# Mutating a minibinder against a PspA-associated domain-containing protein

The target is a PspA-associated domain-containing protein from Actinomycetota, possibly a single domain of it.

Target sequence: MIVRISGEGQYRLADDVIDQVNQLDAALEGALGGTEQEFRTALSALLSRVRADGQLLDDEELLESDVILPGEDASADDVRGMLTDEGLLPG

Starting binder sequence: MLEELRRLHEEHFARVRANEGSPERMKRIIREFIERAVELSPRVRPLGERYVKWVNMAAAKGSVRLLVARIVTFYLEAKKILQ

All structures and binding effects here are computed, and only experiments could confirm them.

## Candidate 1: p.Leu76Gln

The mutation p.Leu76Gln is predicted to weaken binding greatly. In the starting design, our first incumbent, Leu76 on binder helix 4 rests against the target's Asp78. With glutamine, no reliable complex emerges, suggesting that this position needs a nonpolar surface despite its charged neighbor.

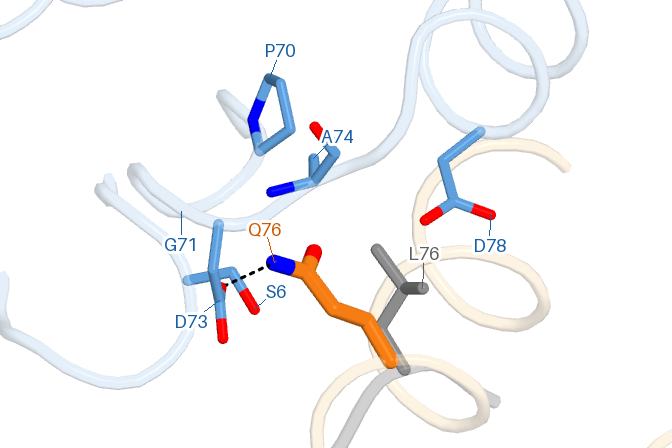
Binder mutation p.Leu76Gln near target Asp73, Ala74 and Asp78, with the old side chain gray, the new one orange and target residues blue. Only one of the repeated predictions is pictured each time, with dashes for its possible hydrogen bonds; a bond that most other predictions lack is treated as absent in the text.

## Candidate 2: p.Phe13Tyr

With p.Phe13Tyr, the design is expected to be a much stronger binder. Phe13, on helix 1, lies against the target's Gly81. Tyrosine keeps that contact and adds a hydrogen bond to the glycine's backbone, so its hydroxyl probably explains the gain. Meanwhile, binder Arg17 loses its own bond to Gly81, and binder Arg70 gains one to target Ser65. This becomes the incumbent.

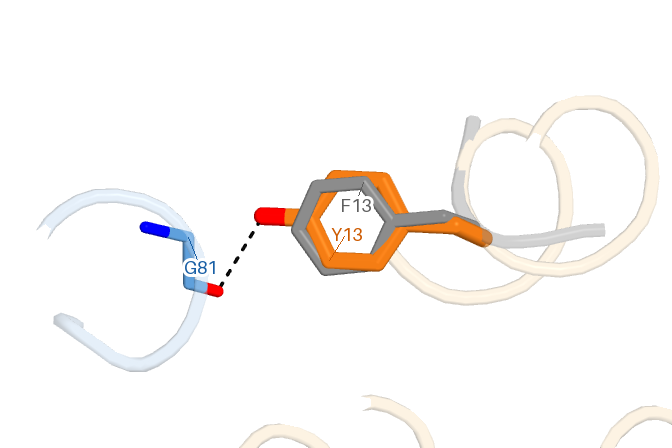
Binder mutation p.Phe13Tyr beside target Gly81.

## Candidate 3: p.Pro46Arg + p.Lys53Ala + p.Arg70Gln + p.Thr73Val

The combination p.Pro46Arg + p.Lys53Ala + p.Arg70Gln + p.Thr73Val comes out far ahead in the prediction. On binder helix 3, Arg46 forms salt bridges with target Asp59 and Glu60, where proline had no lasting contact. Ala53 largely gives up lysine's contact with target Leu62, while binder Arg50 settles against that leucine and bonds to the Asp59 backbone.

On helix 4, Gln70 replaces a positive charge close to target Arg4 with a hydrogen bond to it. Val73 keeps threonine's contacts with target Ser6 and Met82 and adds Ile68. Better charge matching and nonpolar packing may both help, but no single mutation can take the credit. All four pass into the new incumbent.

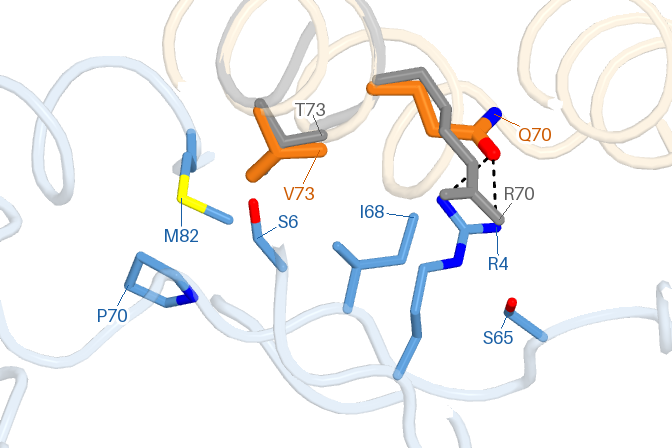
Binder mutations p.Arg70Gln + p.Thr73Val among target Arg4, Ser6, Ile68 and Met82.

## Candidate 4: p.Arg50Trp

The predicted effect of p.Arg50Trp is negative. On helix 3, Arg50 holds target Asp59 through a salt bridge and a backbone hydrogen bond, and leans on Leu62. Tryptophan only grazes the leucine. New contacts elsewhere, including binder Tyr51 with target Arg4, apparently cannot make up for this, so Arg50 stays.

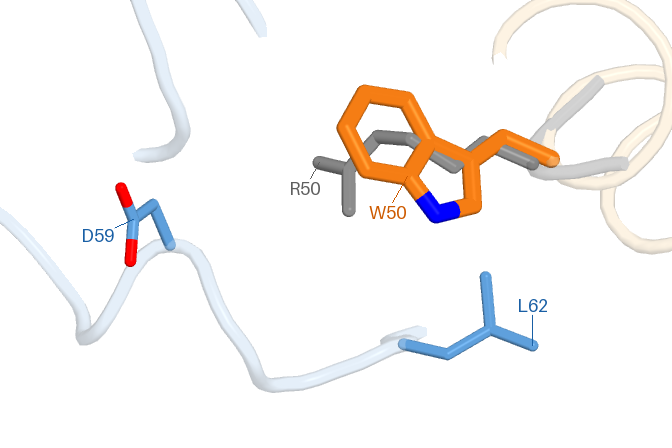
Binder mutation p.Arg50Trp beside target Asp59 and Leu62.

## Candidate 5: p.Ala69Trp

The mutation p.Ala69Trp is predicted to be strongly deleterious. Ala69, on helix 4, sits against target Ile68. Tryptophan also reaches Val67, Met82 and Leu88, but binder Arg65 loses its hold on target Leu88 and Leu89, and binder Arg17 its bond to target Gly81. The bulky ring probably disturbs a close fit, and alanine is kept.

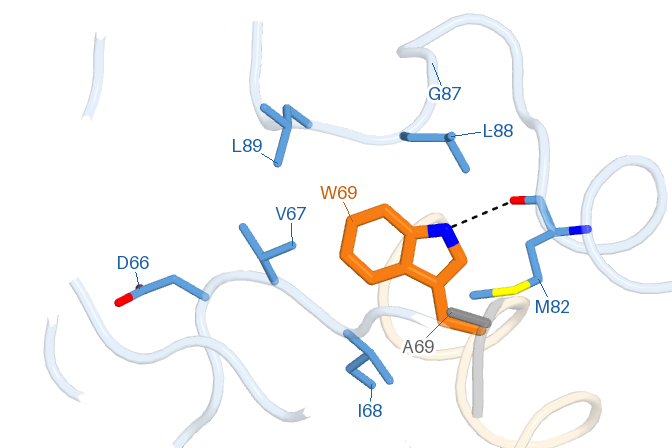
Binder mutation p.Ala69Trp among target Val67, Ile68, Met82 and Leu88.

## Candidate 6: p.Leu66Thr

With p.Leu66Thr, the design comes out behind in the prediction. Both side chains touch target Ile68 from helix 4. Binder Arg65 loses contact with target Glu86, while binder Met57 gains one with target Leu62. These shifts offer no clear explanation, though the shorter, more polar threonine may cover Ile68 less well. The incumbent stands.

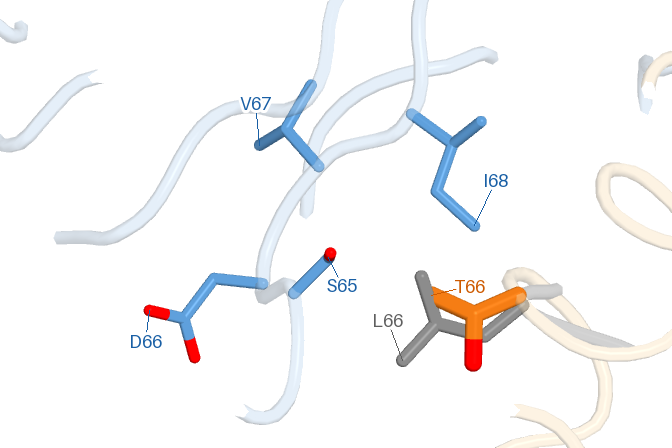
Binder mutation p.Leu66Thr near target Ser65 through Ile68.

## Candidate 7: p.Leu66Met

The p.Leu66Met candidate is expected to be a weaker binder. Methionine keeps leucine's contact with target Ile68 and spreads over Ser65, Asp66 and Val67, while binder Arg17 loses its bond to target Gly81. Touching more residues need not mean fitting better, and the flexible chain may cost more to hold still. Leucine stays.

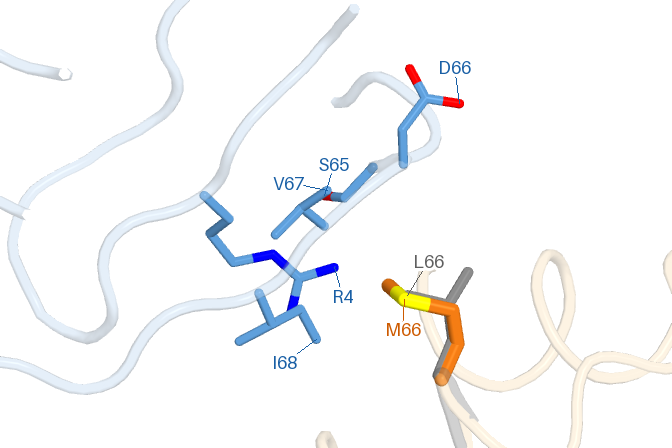
Binder mutation p.Leu66Met near target Arg4 and Ser65 through Ile68.

## Candidate 8: p.Arg17Pro + p.Lys61Leu + p.Leu66Tyr + p.Gln70Met

Together, p.Arg17Pro + p.Lys61Leu + p.Leu66Tyr + p.Gln70Met are predicted to weaken binding sharply and are dropped. The binder can no longer be placed with confidence. The mutations remove side chains that bond to the target's Gly81, Leu83, Glu64 and Arg4, and enlarge the one beside Ile68. Proline may also distort helix 1.

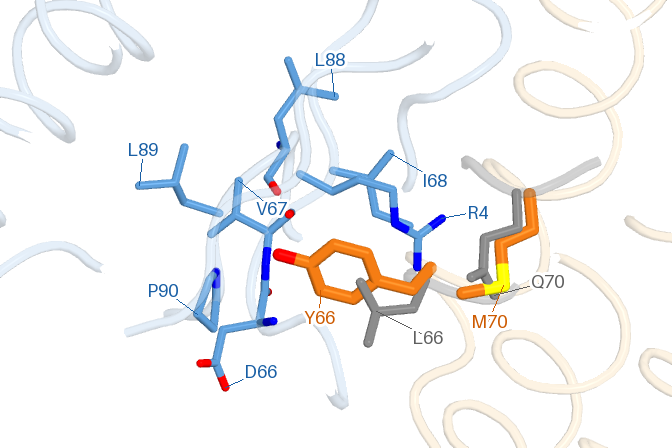
Binder mutations p.Leu66Tyr + p.Gln70Met, overlaid on the incumbent's pose, near target Arg4, Asp66 and Ile68.

## Candidate 9: p.Tyr51Arg + p.Leu66Trp + p.Val72Ile + p.Lys80Asn

For p.Tyr51Arg + p.Leu66Trp + p.Val72Ile + p.Lys80Asn, the predicted effect is strongly negative, and the incumbent stands. Without a dependable structure, the causes are guesses. Arg51 could repel target Arg4, Trp66 could crowd target Ile68, and Ile72 adds bulk by target Met82. Asn80 cannot keep lysine's salt bridge with target Asp73.

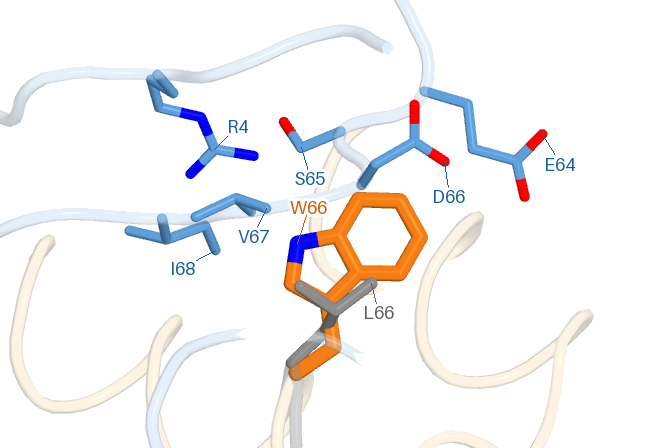
Binder mutation p.Leu66Trp, overlaid on the incumbent's pose, near target Glu64 through Ile68.

## Candidate 10: p.Arg46Lys + p.Arg50Asn + p.Leu66Met + p.Leu76Ile

The set p.Arg46Lys + p.Arg50Asn + p.Leu66Met + p.Leu76Ile comes out far behind in the prediction and is discarded. Neither Lys46 nor Asn50 keeps the salt bridges to the target's Asp59–Glu60 patch, and binder Ala69 leaves target Ile68. Ile76 still meets target Asp78. The lost charge pairs plausibly add to the cost of Met66, already unfavorable alone.

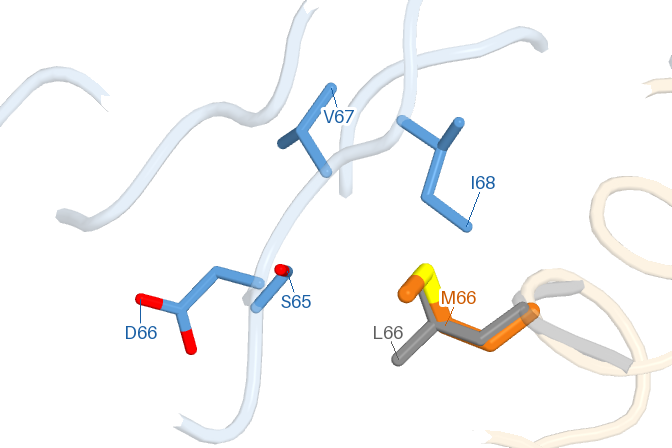
Binder mutation p.Leu66Met beside target Ser65, Asp66, Val67 and Ile68.

## Candidate 11: p.Tyr51Phe + p.Lys61Ser + p.Val73Ile + p.Leu76Ala

Combining p.Tyr51Phe + p.Lys61Ser + p.Val73Ile + p.Leu76Ala is predicted to be highly deleterious, so none is kept. The binder's placement becomes uncertain. Ala76 shrinks the side chain covering target Asp78, while Ile73 may overfill valine's space among target Ser6, Ile68 and Met82. Their effects cannot be separated from the lost hydroxyl and charge at positions 51 and 61.

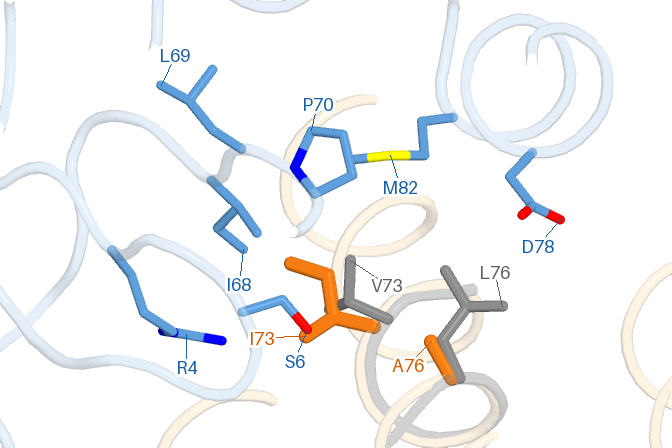
Binder mutations p.Val73Ile + p.Leu76Ala, overlaid on the incumbent's pose, near target Ser6, Ile68, Asp78 and Met82.

## Candidate 12: p.Arg46Tyr + p.Lys61Glu + p.Leu76Met + p.Glu77Pro

With p.Arg46Tyr + p.Lys61Glu + p.Leu76Met + p.Glu77Pro, the design is expected to be a far weaker binder and yields no trustworthy complex. Tyr46 gives up arginine's salt bridges, and Glu61 may repel target Glu64. Pro77 removes the side chain bonding to target Ser6 and Gly7 and could kink helix 4. The incumbent remains.

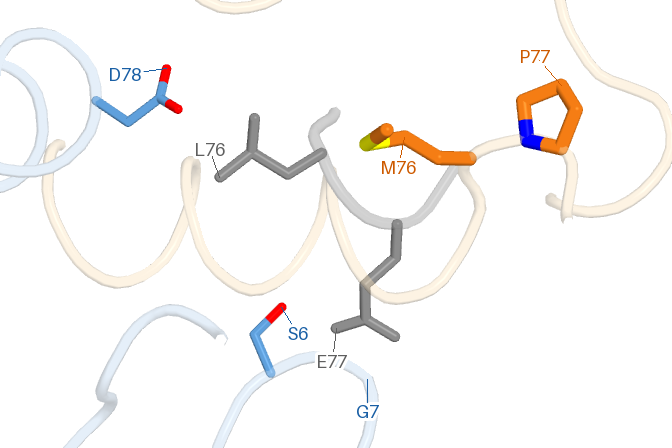
Binder mutations p.Leu76Met + p.Glu77Pro, overlaid on the incumbent's pose, near target Ser6, Gly7 and Asp78.

## Candidate 13: p.Gln70Glu

The mutation p.Gln70Glu is predicted to strengthen binding. On helix 4, the hydrogen bond to target Arg4 becomes a salt bridge, and contact with Ile68 persists. The two side chains are nearly the same shape, so charge is the likely cause. Binder Met57 also gains contact with target Leu63, and binder Lys61 pairs with target Asp66, although binder Arg17 releases target Gly81. This is the new incumbent.

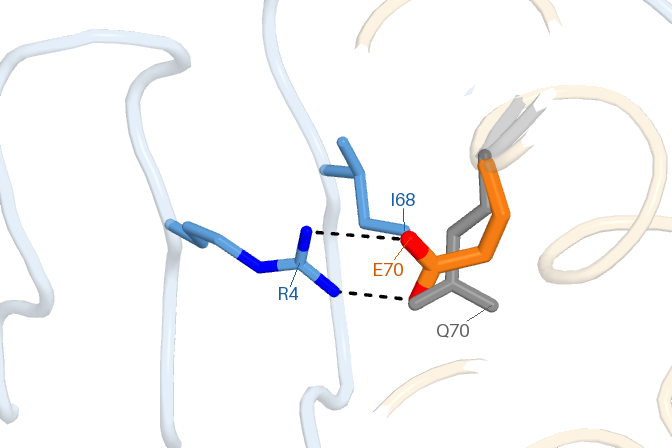
Binder mutation p.Gln70Glu beside target Arg4 and Ile68.

## Candidate 14: p.Glu70His

The predicted effect of p.Glu70His is strongly negative. Histidine still touches target Ile68 and hydrogen-bonds to Arg4, but it is mostly uncharged and the salt bridge disappears. Binder Trp54, Met57 and Ala69 also lose contact with target Gln10, Leu63 and Ile68, respectively. Lost charge and an awkward ring may both contribute. Glu70 stays.

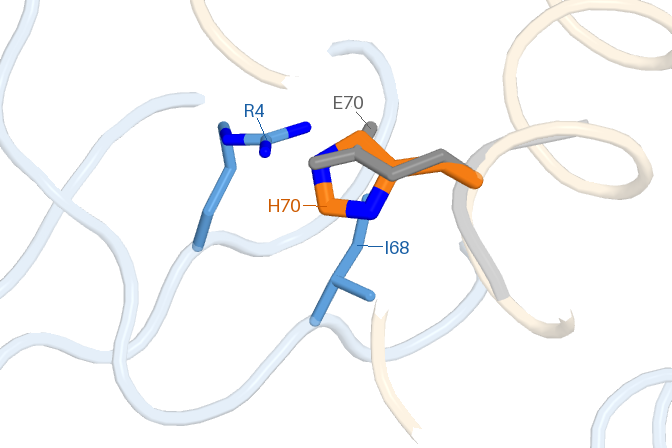
Binder mutation p.Glu70His beside target Arg4 and Ile68.

## Candidate 15: p.Lys61Gln

The mutation p.Lys61Gln is predicted to be about neutral. From helix 3, glutamine still lies against target Glu64 but lacks lysine's salt bridges to Glu64 and Asp66. Those bridges seem to add little, perhaps because water competes for the charges. The incumbent keeps Lys61.

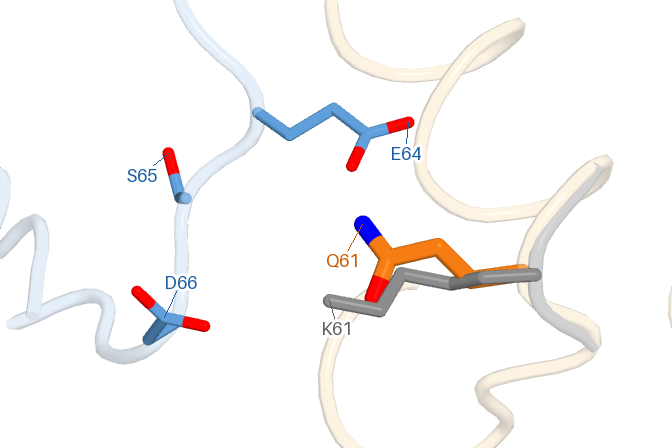
Binder mutation p.Lys61Gln near target Glu64, Ser65 and Asp66.

## Candidate 16: p.Arg65Tyr + p.Leu66Asp + p.Leu76Gln + p.Glu77Leu

The combination p.Arg65Tyr + p.Leu66Asp + p.Leu76Gln + p.Glu77Leu comes out far behind in the prediction and is set aside. No convincing arrangement is found, as with Gln76 alone. The binder also gives up Arg65, which bonds to the target backbone at Asp66 and Leu88, and Glu77, the partner of target Ser6 and Gly7. Its new aspartate would face the target's nonpolar Ile68.

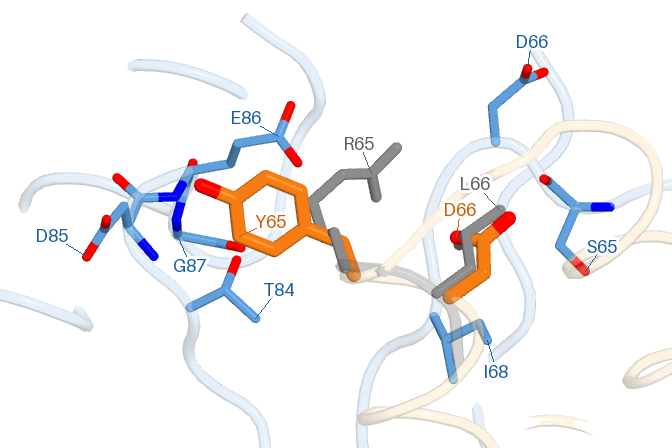
Binder mutations p.Arg65Tyr + p.Leu66Asp, overlaid on the incumbent's pose, near target Asp66, Ile68 and Glu86.

## Candidate 17: p.Glu70Asp + p.Val73Lys + p.Leu76Phe + p.Glu77Asp

Jointly, p.Glu70Asp + p.Val73Lys + p.Leu76Phe + p.Glu77Asp are predicted to weaken binding greatly, leaving the incumbent in place. The new contacts are too uncertain to read. The shorter aspartates may reach target Arg4 and Ser6 less easily, Lys73 would bring charge against target Ile68 and Met82, and Phe76 adds bulk by target Asp78.

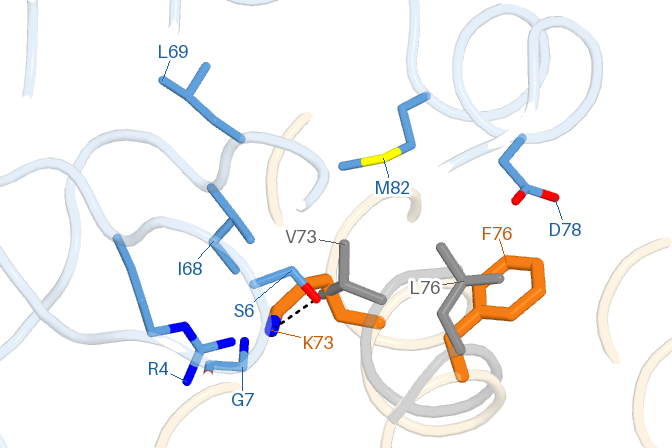
Binder mutations p.Val73Lys + p.Leu76Phe near target Ser6, Ile68, Asp78 and Met82.

## Candidate 18: p.Arg50Trp + p.Arg65Lys + p.Leu66Arg + p.Glu77Asp

The set p.Arg50Trp + p.Arg65Lys + p.Leu66Arg + p.Glu77Asp is predicted to be strongly deleterious and is not kept. Trp50 again loses target Asp59, and Lys65 shifts its backbone bonds from target Asp66 and Leu88 to Gly87 and Leu89. Arg66 gains a salt bridge with target Glu64, and Asp77 still bonds to target Ser6 and Gly7. The new contacts apparently do not repay the losses.

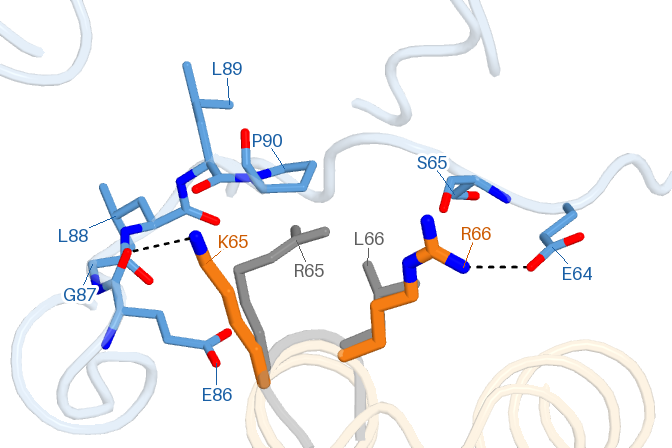
Binder mutations p.Arg65Lys + p.Leu66Arg near target Glu64, Ser65 and Glu86 through Pro90.

## Candidate 19: p.Tyr13Asp + p.Tyr51Phe + p.Leu66Val + p.Glu77His

With p.Tyr13Asp + p.Tyr51Phe + p.Leu66Val + p.Glu77His, the design is expected to be a much weaker binder, and the incumbent holds. Its position on the target is unresolved. Asp13 lacks the ring that meets target Gly81, and Phe51 lacks the hydroxyl that bonds to target Arg4. Val66 and His77 alter the partners of target Ile68 and Ser6. Any of these could contribute.

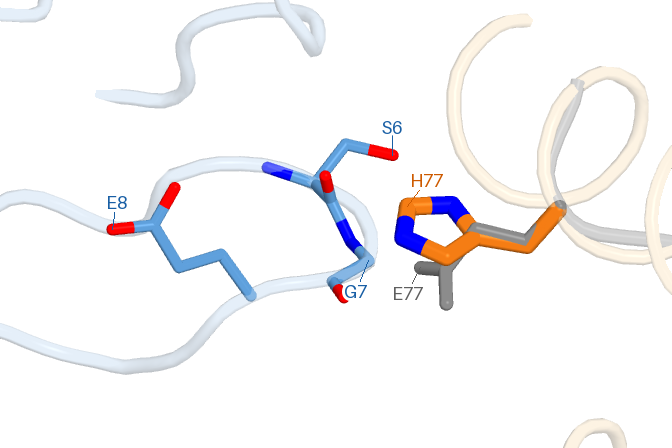
Binder mutation p.Glu77His, overlaid on the incumbent's pose, near target Ser6, Gly7 and Glu8.

## The resulting design

The best design is candidate 13, carrying p.Phe13Tyr + p.Pro46Arg + p.Lys53Ala + p.Arg70Glu + p.Thr73Val relative to the start. It is expected to be a much stronger binder than the starting design, and its interface is predicted with confidence.

Final binder sequence: MLEELRRLHEEHYARVRANEGSPERMKRIIREFIERAVELSPRVRRLGERYVAWVNMAAAKGSVRLLVAEIVVFYLEAKKILQ

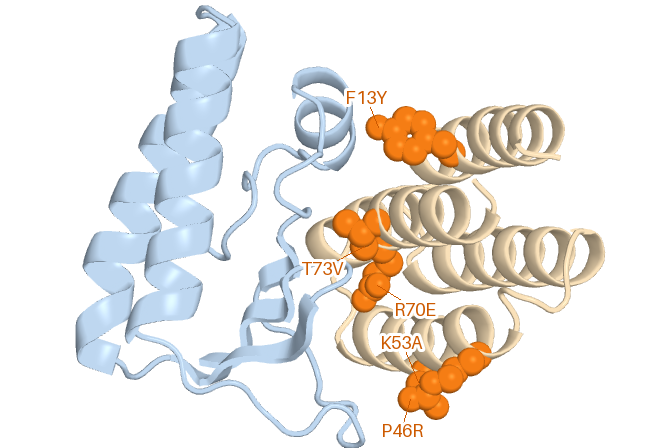
The whole final complex, with the target pale blue, the binder pale orange and side chains that differ from the start as orange spheres.

## What this target wants from a binder

The predictions favor a snug, nonpolar face on helix 4. Binder Leu66, a small Ala69 and Val73 cover target Ile68, while binder Val68, Val72 and Val73 meet target Met82. Leucine is preferred over threonine or methionine at position 66, and strongly over glutamine at 76.

Around this core, they favor well-placed polar groups: glutamate at binder position 70 for target Arg4, tyrosine at 13 for the target's Gly81 backbone, and arginine at 50 for target Asp59. Binder Trp54, Arg65, Glu77 and Lys80 also engage the target, though none is tested alone. Arg46 has no steady contact in the final interface, and the charge at 61 appears dispensable.

The predictions argue against bulk at 69, histidine at 70 and tryptophan at 50. Less certainly, they discourage prolines within the contact helices and charges against the nonpolar core. Extra contacts alone are a poor guide: the single mutations predicted to help here keep a side chain's shape and add a hydroxyl or a charge that the target can answer.